Side-chain edits in a nanobody directed at an acidic helix

The site considered here is a stretch of helix in which leucine and isoleucine lie among many glutamates. A binder must cover the nonpolar side chains without stranding the neighboring carboxylates, which are costly to remove from water. The target is a bacterial polymerase beta nucleotidyltransferase domain-containing protein, of which the sequence shown may be a single domain, and the binder is a nanobody of 115 residues. All structures and outcomes below come from computed predictions of the interface, and none from measurement.

Target sequence: MGINSVYDGGKEENYNMNIMPVSELIDKVEEICKANGVKRLDLFGSFATGTATDTSDIDFVVYGCEDILELEEALEEIPTLRKIDIFDYENIHNEFLLEDIKKYGKQIY

Starting nanobody sequence: QVQLVESGGALVQPGGSLRLSCAASGFISSKAILRWYRQAPGKEREWVAGMTVSRGYTSYEDSVKGRFTISRDDARNTVYLQMNSLKPEDTAVYYCNVRQGGHYWGQGTQVTVSS

Modelled complex:
């Protein structure tokens, strides 16, 4: 086994290893959500408020998602170590969370 | 190509518990989605619970949340549905489903909740 078969150091030439720009991650999430019939996508949490750190989870709200299990499995294909949290809007029953989404969410599409 | 055999269906009193098993023979993809469905007499089949094989994300139909738990034993290639606080409304034939390229179904197992 050569060193190049385990890990090659991950410079900017290898964008899909372990450091994906957040804007690229959001684009990939958007593409997958559209392919899965999601009618609307919001960015939520620390990335929507500008308080995210390098270790922050990235939170999204999905609207009109008919099959959250299919969506979650499709999102697994994104080559990132960052945790992607999906809030399924139609299955949220907590009124405080719903108000926070309305107040702080940033609509992507 | 996977074959699924459900077991564990029984007659049980309201408030009781039951554990359903779905033994899989053959390959289950790491990208598969595992689900339980049920069909009550005179009703359409409805989704009950599901999980992803990859990360074990689980989701439940509202009427069973907090009472039912889907789980998997990878070593035994078996999917479970733990059913607690059973109600007469839970009476149905329960079906195991694996989605991987297509849908694979078991034969079903009858759960009856009655005094």
């Amino acid at each position: 086994m050569g060193i190049n078969s385990v890990y090659d150091g991950g410079k900017e030439e290898n964008y899909n290893m372990n450091i994906m720009p957040v804007s690229e991650l959001i684009d990939k999430v958007e593409e997958i959500c559209k392919a899965n019939g999601v009618k609307r996508l919001d960015l939520f949490g620390s990335f929507a408020t500008g308080t995210a750190t390098d270790t922050s989870d990235i939170d999204f709200v999905v609207y009109g998602c008919e099959d959250i299990l299919e969506l979650e499995e499709a999102l697994e294909e994104i080559p990132t170590l960052r945790k992607i949290d999906i809030f399924d809007y139609e299955n949220i029953h907590n009124e405080f969370l719903l108000e926070d989404i309305k107040k702080y969410g940033k609509q992507i599409y | 190509q996977v074959q699924l055999v459900e077991s564990g269906g029984a007659l049980v009193q309201p408030g009781g518990s039951l554990r359903l098993s779905c033994a899989a023979s053959g390959f289950i993809s790491s990208k598969a989605i595992l689900r339980w469905y049920r069909q009550a007499p005179g009703k359409e089949r409805e989704w009950v619970a599901g999980m992803t094989v990859s990360r074990g994300y689980t989701s439940y139909e509202d009427s069973v949340k907090g009472r039912f738990t889907i789980s998997r034993d990878d070593a035994r290639n078996t999917v479970y549905l733990q059913m607690n606080s059973l109600k007469p409304e839970d009476t149905a034939v329960y079906y195991c489903n694996v989605r991987q390229g297509g849908h694979y179904w078991g034969q079903g197992t009858q759960v009856t909740v009655s005094s």

Residues are numbered sequentially along each chain, without an antibody numbering scheme. In the starting model, the nanobody's first binding loop, CDR1, places Ile33 against target Leu69, Glu70 and Glu73, and forms salt bridges from Lys31 to target Glu77 and from Arg35 to target Asp67 and Glu70. CDR2 lies along the helix through Thr52, Ser54, Arg55, Tyr57 and Ser59. Framework Trp47 rests on target Leu69, and Arg99 of CDR3 pairs with target Glu70. This design is the initial running best.

Candidate 1 carries S54R, in CDR2, and its predicted affinity stands far above that of the running best. The serine donates or accepts a hydrogen bond at target Glu73 and lies against Glu76. Arginine keeps the contact with Glu76 and forms salt bridges with target Glu73 and Glu77. These glutamates are one helical turn apart, so a long, positively charged side chain can reach between them, which probably accounts for the gain. S54R is carried forward.

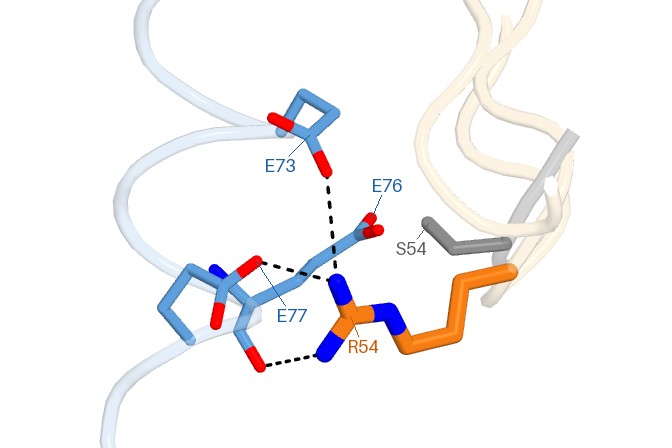
S54R beside target Glu73, Glu76 and Glu77, with the old side chain in gray, the new one in orange and target residues in blue. Dashes in these pictures mark polar contacts in a single prediction; some don't hold up in repeat predictions, and the text doesn't count them.

Applied to this binder, R35Y in CDR1 is predicted to be highly detrimental to binding. Arg35 pairs with target Asp67 and Glu70, whereas the tyrosine candidate cannot be placed reliably on the target. A neutral ring presumably leaves these carboxylates short of compensating charge, and Arg35 is retained.

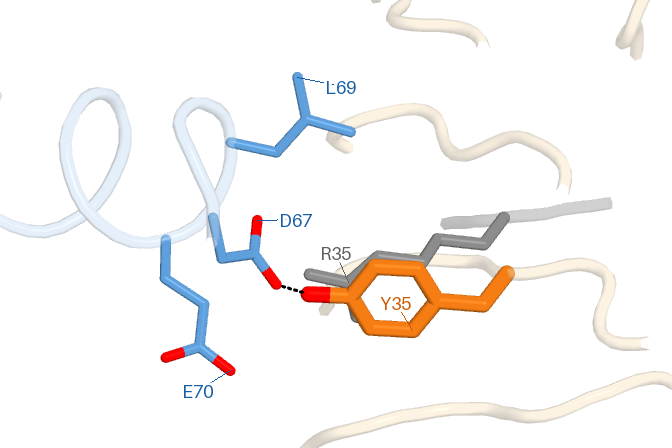
R35Y with target Asp67, Leu69 and Glu70.

As far as modeled binding goes, G50L in CDR2 is strongly detrimental. Gly50 only grazes target Leu69, which might suggest room for a nonpolar side chain, yet leucine yields no dependable complex. The apparent gap may be space that Leu69 or nearby nanobody side chains need.

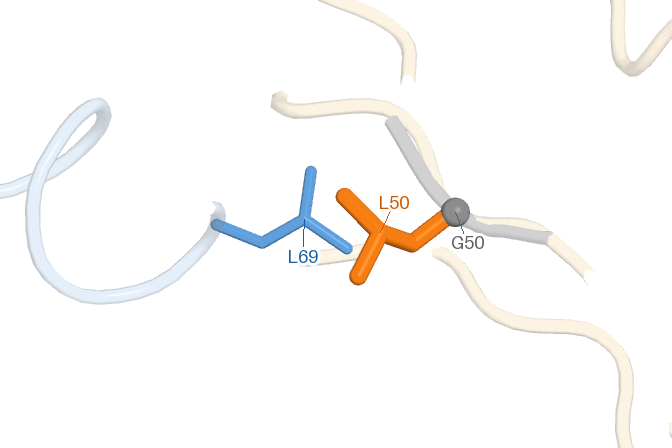
G50L laid onto the earlier design's pose, with target Leu69.

Candidate G50Y, evaluated against the target, shows a large loss in predicted affinity. The glycine's slight contact with target Leu69 gives way to a model with no well-defined binding position. An aromatic ring serves no better than a branched aliphatic chain, which points to bulk as the likely difficulty.

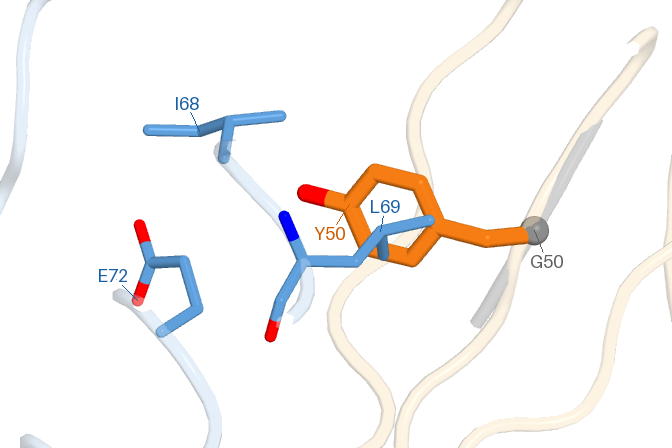
G50Y superimposed on the earlier design's pose, with target Ile68, Leu69 and Glu72.

What is modeled next is T52L, in CDR2, and it appears to impair binding severely. In the running best, Thr52 sits against target Glu73 and hydrogen-bonds to Glu76. With leucine, the placement of the nanobody becomes uncertain. Leucine is larger and has no hydroxyl, and either difference could matter so close to carboxylates.

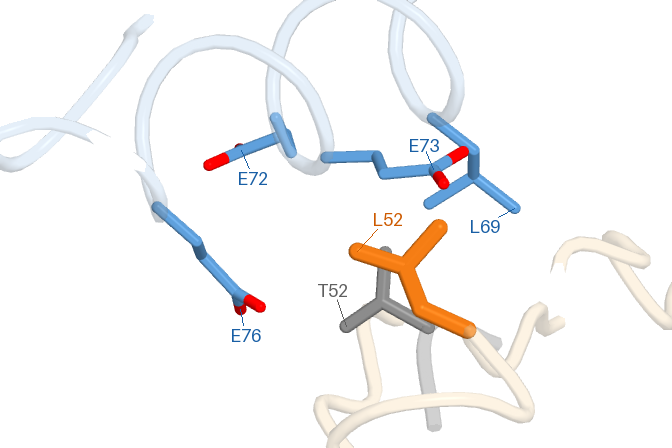
T52L with target Leu69, Glu72, Glu73 and Glu76.

Computed affinity after R54Y stands far below that of the running best. Arg54 bridges to target Glu73 and Glu77 and lies along Glu76, while tyrosine makes only a glancing contact with Glu76. A large side chain with a hydrogen-bonding tip thus seems insufficient at this CDR2 position when it lacks a positive charge.

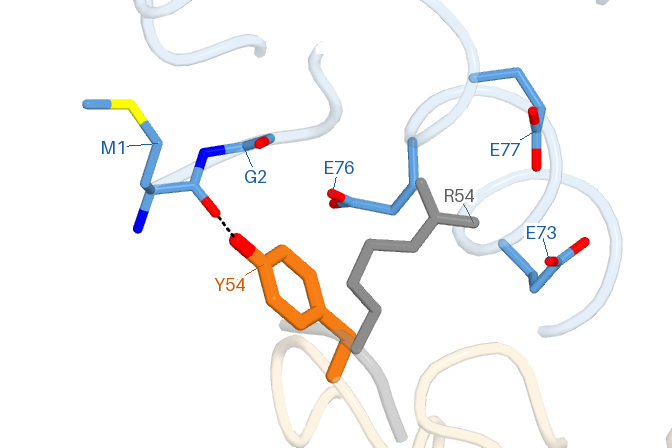
R54Y with target Glu73, Glu76 and Glu77, as well as Met1 and Gly2.

Applied at the same position, R54M is predicted to be very harmful to binding. Methionine is flexible and resembles the stem of arginine, but it cannot form the salt bridges to target Glu73 and Glu77, and no trustworthy complex emerges. Taken with serine and tyrosine, it suggests that the charged end of Arg54 is what counts.

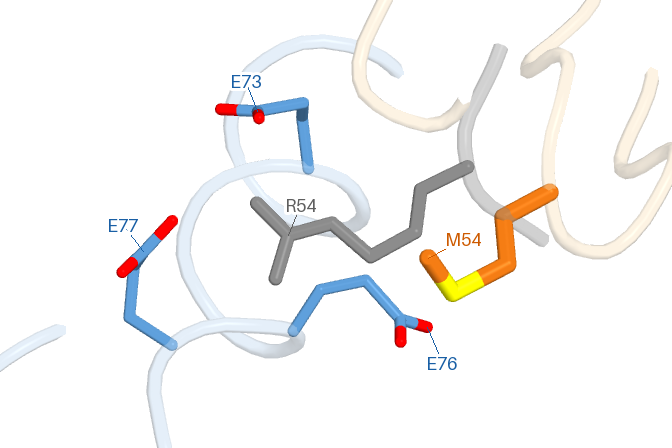
R54M with target Glu73, Glu76 and Glu77.

For predicted binding to the target, G50I is strongly detrimental. Isoleucine branches right beside the backbone, where glycine just brushes target Leu69, and the candidate finds no settled orientation. Leucine, tyrosine and isoleucine all fare alike at nanobody position 50, consistent with crowding, although a backbone conformation that depends on glycine would fit as well.

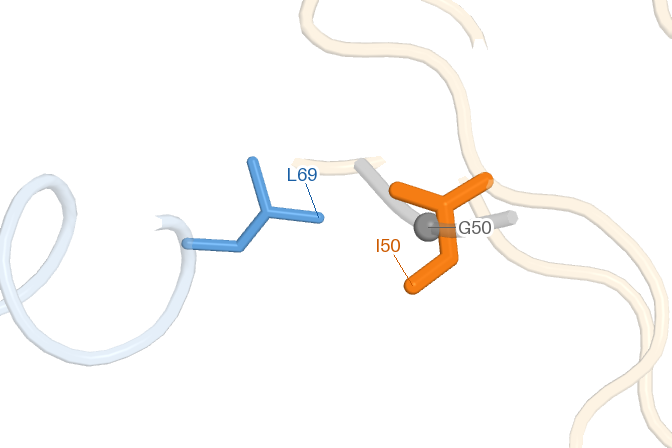
G50I with target Leu69.

Candidate I33V, in CDR1, gives a large loss in computed affinity. Ile33 lies across target Leu69, Glu70 and Glu73, where it can meet both the leucine and the nonpolar stems of the glutamates. Valine is only one carbon smaller, yet the modeled complex becomes unreliable. A snug fit may be needed here, though the contacts alone do not explain so large an effect.

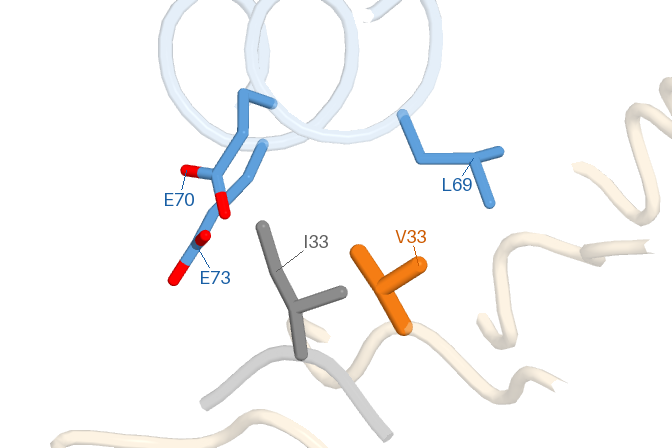
I33V with target Leu69, Glu70 and Glu73.

The edit modeled in this case is R55G, in CDR2, and it appears to weaken binding greatly. Arg55 forms salt bridges with target Glu72 and Glu76 in the starting model, but in the running best it simply leans on Glu76. Glycine leaves the binding geometry unresolved. That modest contact hardly accounts for the result, and the loss of positive charge near an acidic surface or a change in loop shape may contribute.

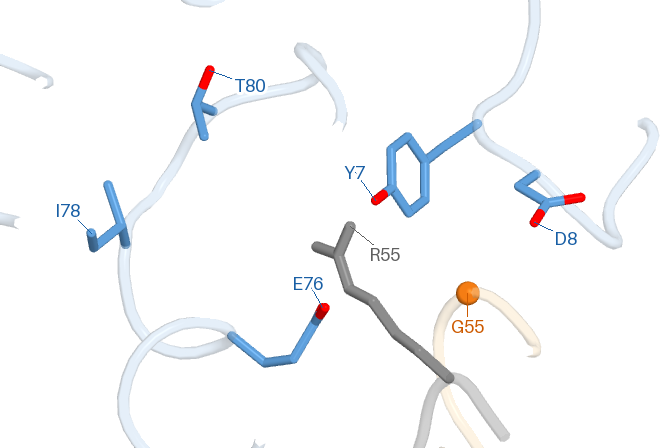
R55G with target Glu76, Ile78 and Thr80, as well as Tyr7 and Asp8.

Predicted affinity after I33P falls far below that of the running best. The packing of Ile33 on target Leu69, Glu70 and Glu73 has no reliable counterpart in the proline model. Proline curls back onto its own backbone and removes an amide hydrogen, so it probably fails to fill the same space and may also distort CDR1.

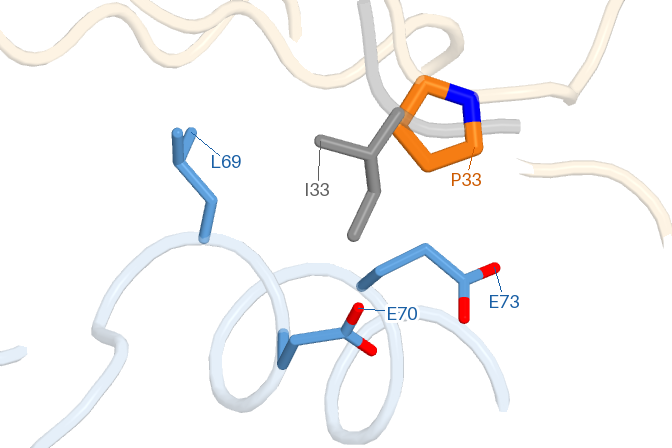
I33P laid onto the earlier design's pose, with target Leu69, Glu70 and Glu73.

Introduced into the running best, I33L is predicted to be highly detrimental to binding. Leucine matches isoleucine in volume and nonpolar character, but it gives no convincing arrangement against target Leu69, Glu70 and Glu73. Together with valine and proline, it implies that nanobody position 33 depends on both the length and the branching of isoleucine.

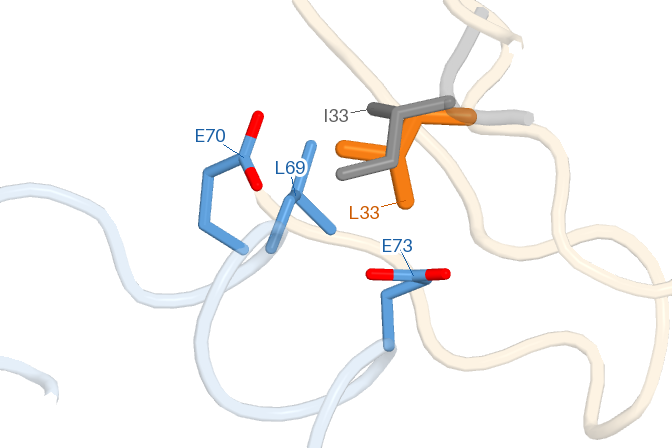
I33L with target Leu69, Glu70 and Glu73.

As far as computed binding goes, K31Y in CDR1 is very damaging. Lys31 forms a salt bridge with target Glu77, and the tyrosine candidate cannot be positioned with confidence. The edit removes a charge and adds a rigid ring at once, so this candidate alone cannot distinguish the two effects. The running best still carries only S54R.

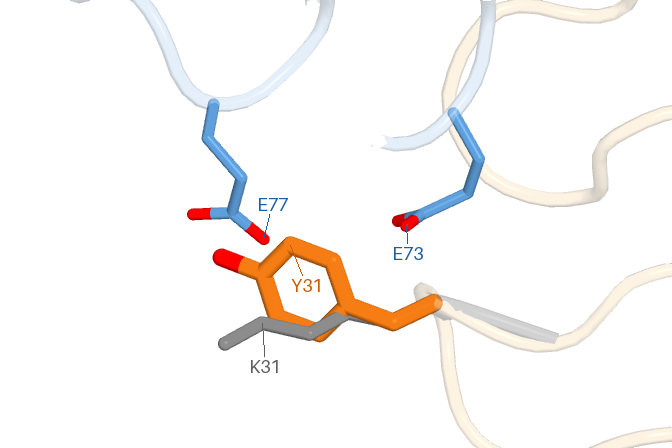
K31Y superimposed on the earlier design's pose, with target Glu73 and Glu77.

Candidate Y57F, in CDR2, shows a gain in predicted affinity. Phenylalanine covers target Ile68, Leu69 and Glu72 just as tyrosine does. Elsewhere, nanobody Arg35 now meets target Leu69, and the backbone of nanobody Arg55 gains a hydrogen bond to target Glu76. Removing the hydroxyl may make the ring easier to bury on this largely nonpolar patch and let the interface settle, although the ring's own unchanged partners offer no direct explanation. Y57F is carried forward, making S54R/Y57F the running best.

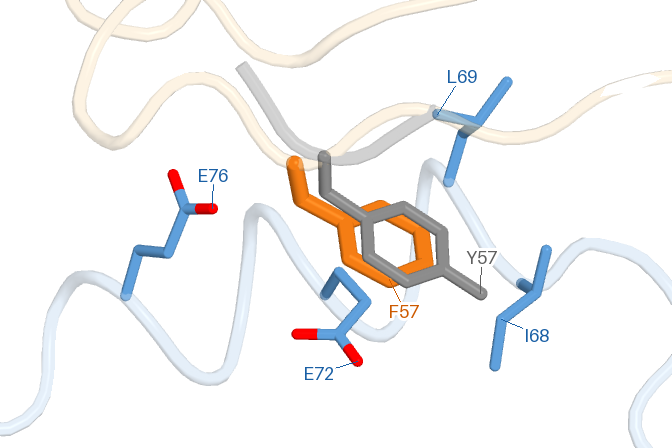
Y57F with target Ile68, Leu69, Glu72 and Glu76.

What is modeled on this new background is R55H, and it appears to impair binding severely. Arg55 here rests on target Glu76, hydrogen-bonds to it through its own backbone, and also bonds to the backbone of target Thr80. Histidine produces no dependable complex. Being shorter and mostly uncharged at neutral pH, it probably shares with glycine a lack of the reach and charge that arginine supplies.

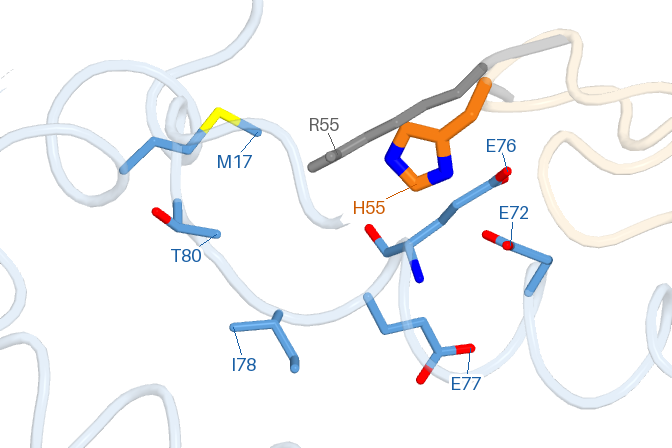
R55H laid onto the earlier design's pose, with target residues including Glu72, Glu76, Glu77 and Thr80.

Predicted affinity after K31G stands above that of the running best. Lys31 lies against target Glu77 and forms a salt bridge with it, whereas glycine only skims target Glu73. The contacts do not explain this gain. One possibility is that the lysine adds little once nanobody Arg54 also engages Glu77, and that removing it relieves crowding or repulsion between the positive charges. K31G is carried forward, and the running best becomes K31G/S54R/Y57F.

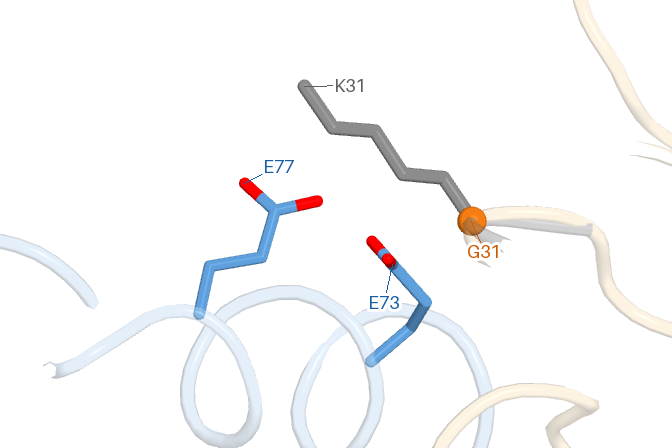
K31G with target Glu73 and Glu77.

Applied to this binder, G31Y is predicted to be strongly detrimental to binding. Tyrosine makes more local contact than glycine, lying against target Glu73 and Glu77, but nanobody Arg55 loses its hydrogen bonds to the backbone of target Glu76 and Thr80. The ring may therefore gain its own contacts by shifting CDR2. Since tyrosine fares poorly in place of either lysine or glycine, while uncharged glycine fares well, bulk is a likelier cause than missing charge. Gly31 is retained.

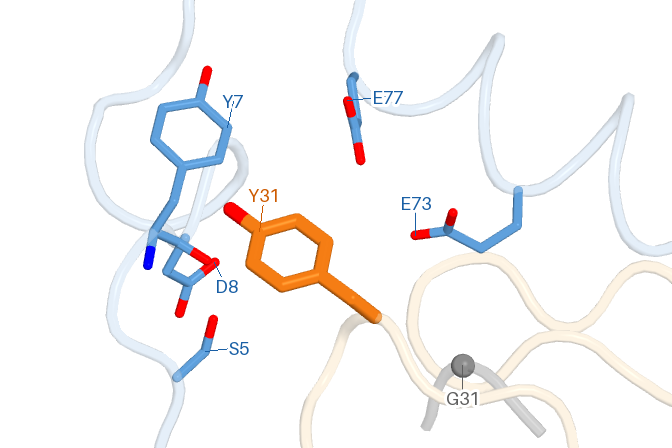
G31Y with target Glu73 and Glu77, as well as Ser5, Tyr7 and Asp8.

The best design overall is K31G/S54R/Y57F. It is predicted to bind far better than the starting nanobody, and its interface is modeled with confidence.

Final nanobody sequence: QVQLVESGGALVQPGGSLRLSCAASGFISSGAILRWYRQAPGKEREWVAGMTVRRGFTSYEDSVKGRFTISRDDARNTVYLQMNSLKPEDTAVYYCNVRQGGHYWGQGTQVTVSS

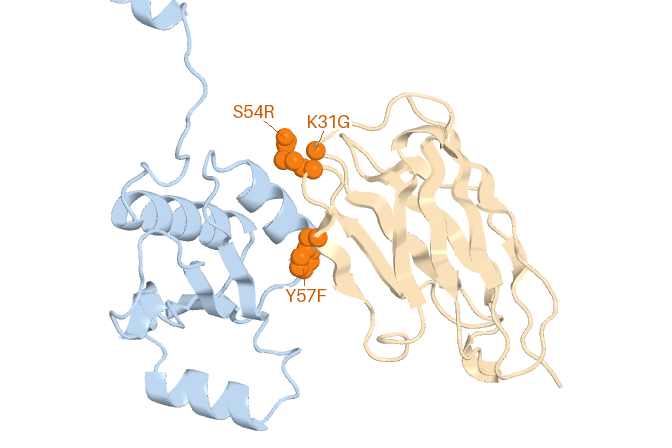
The whole final complex, with the target in pale blue, the nanobody in pale orange and the side chains that differ from the start as orange spheres.

For this target, the predictions favor a closely fitted nonpolar center bordered by arginines. The center is target Leu69, surrounded in the final model by nanobody Ile33, Arg35, Trp47, Phe57 and Ser59. Position 33 favors isoleucine over even its close relatives, and position 57 favors phenylalanine over tyrosine. Around this center, nanobody Arg35 pairs with target Asp67 and Glu70, Arg54 pairs with target Glu77, and Arg55 hydrogen-bonds to the backbone of target Glu76 and Thr80. The small, polar Thr52 of the nanobody fits among target Glu72, Glu73 and Glu76 and hydrogen-bonds to the last. Nanobody Arg99 also pairs with target Glu70, and Asp62 hydrogen-bonds to target His93, but these positions, like Trp47 and Ser59, are untested.

The predictions disfavor replacing the arginines at nanobody positions 35, 54 and 55, reshaping Ile33, or putting leucine among the glutamates at position 52. They also disfavor large side chains at position 50 and tyrosine at position 31. At both sites glycine is the best residue tried, even where it means giving up a salt bridge.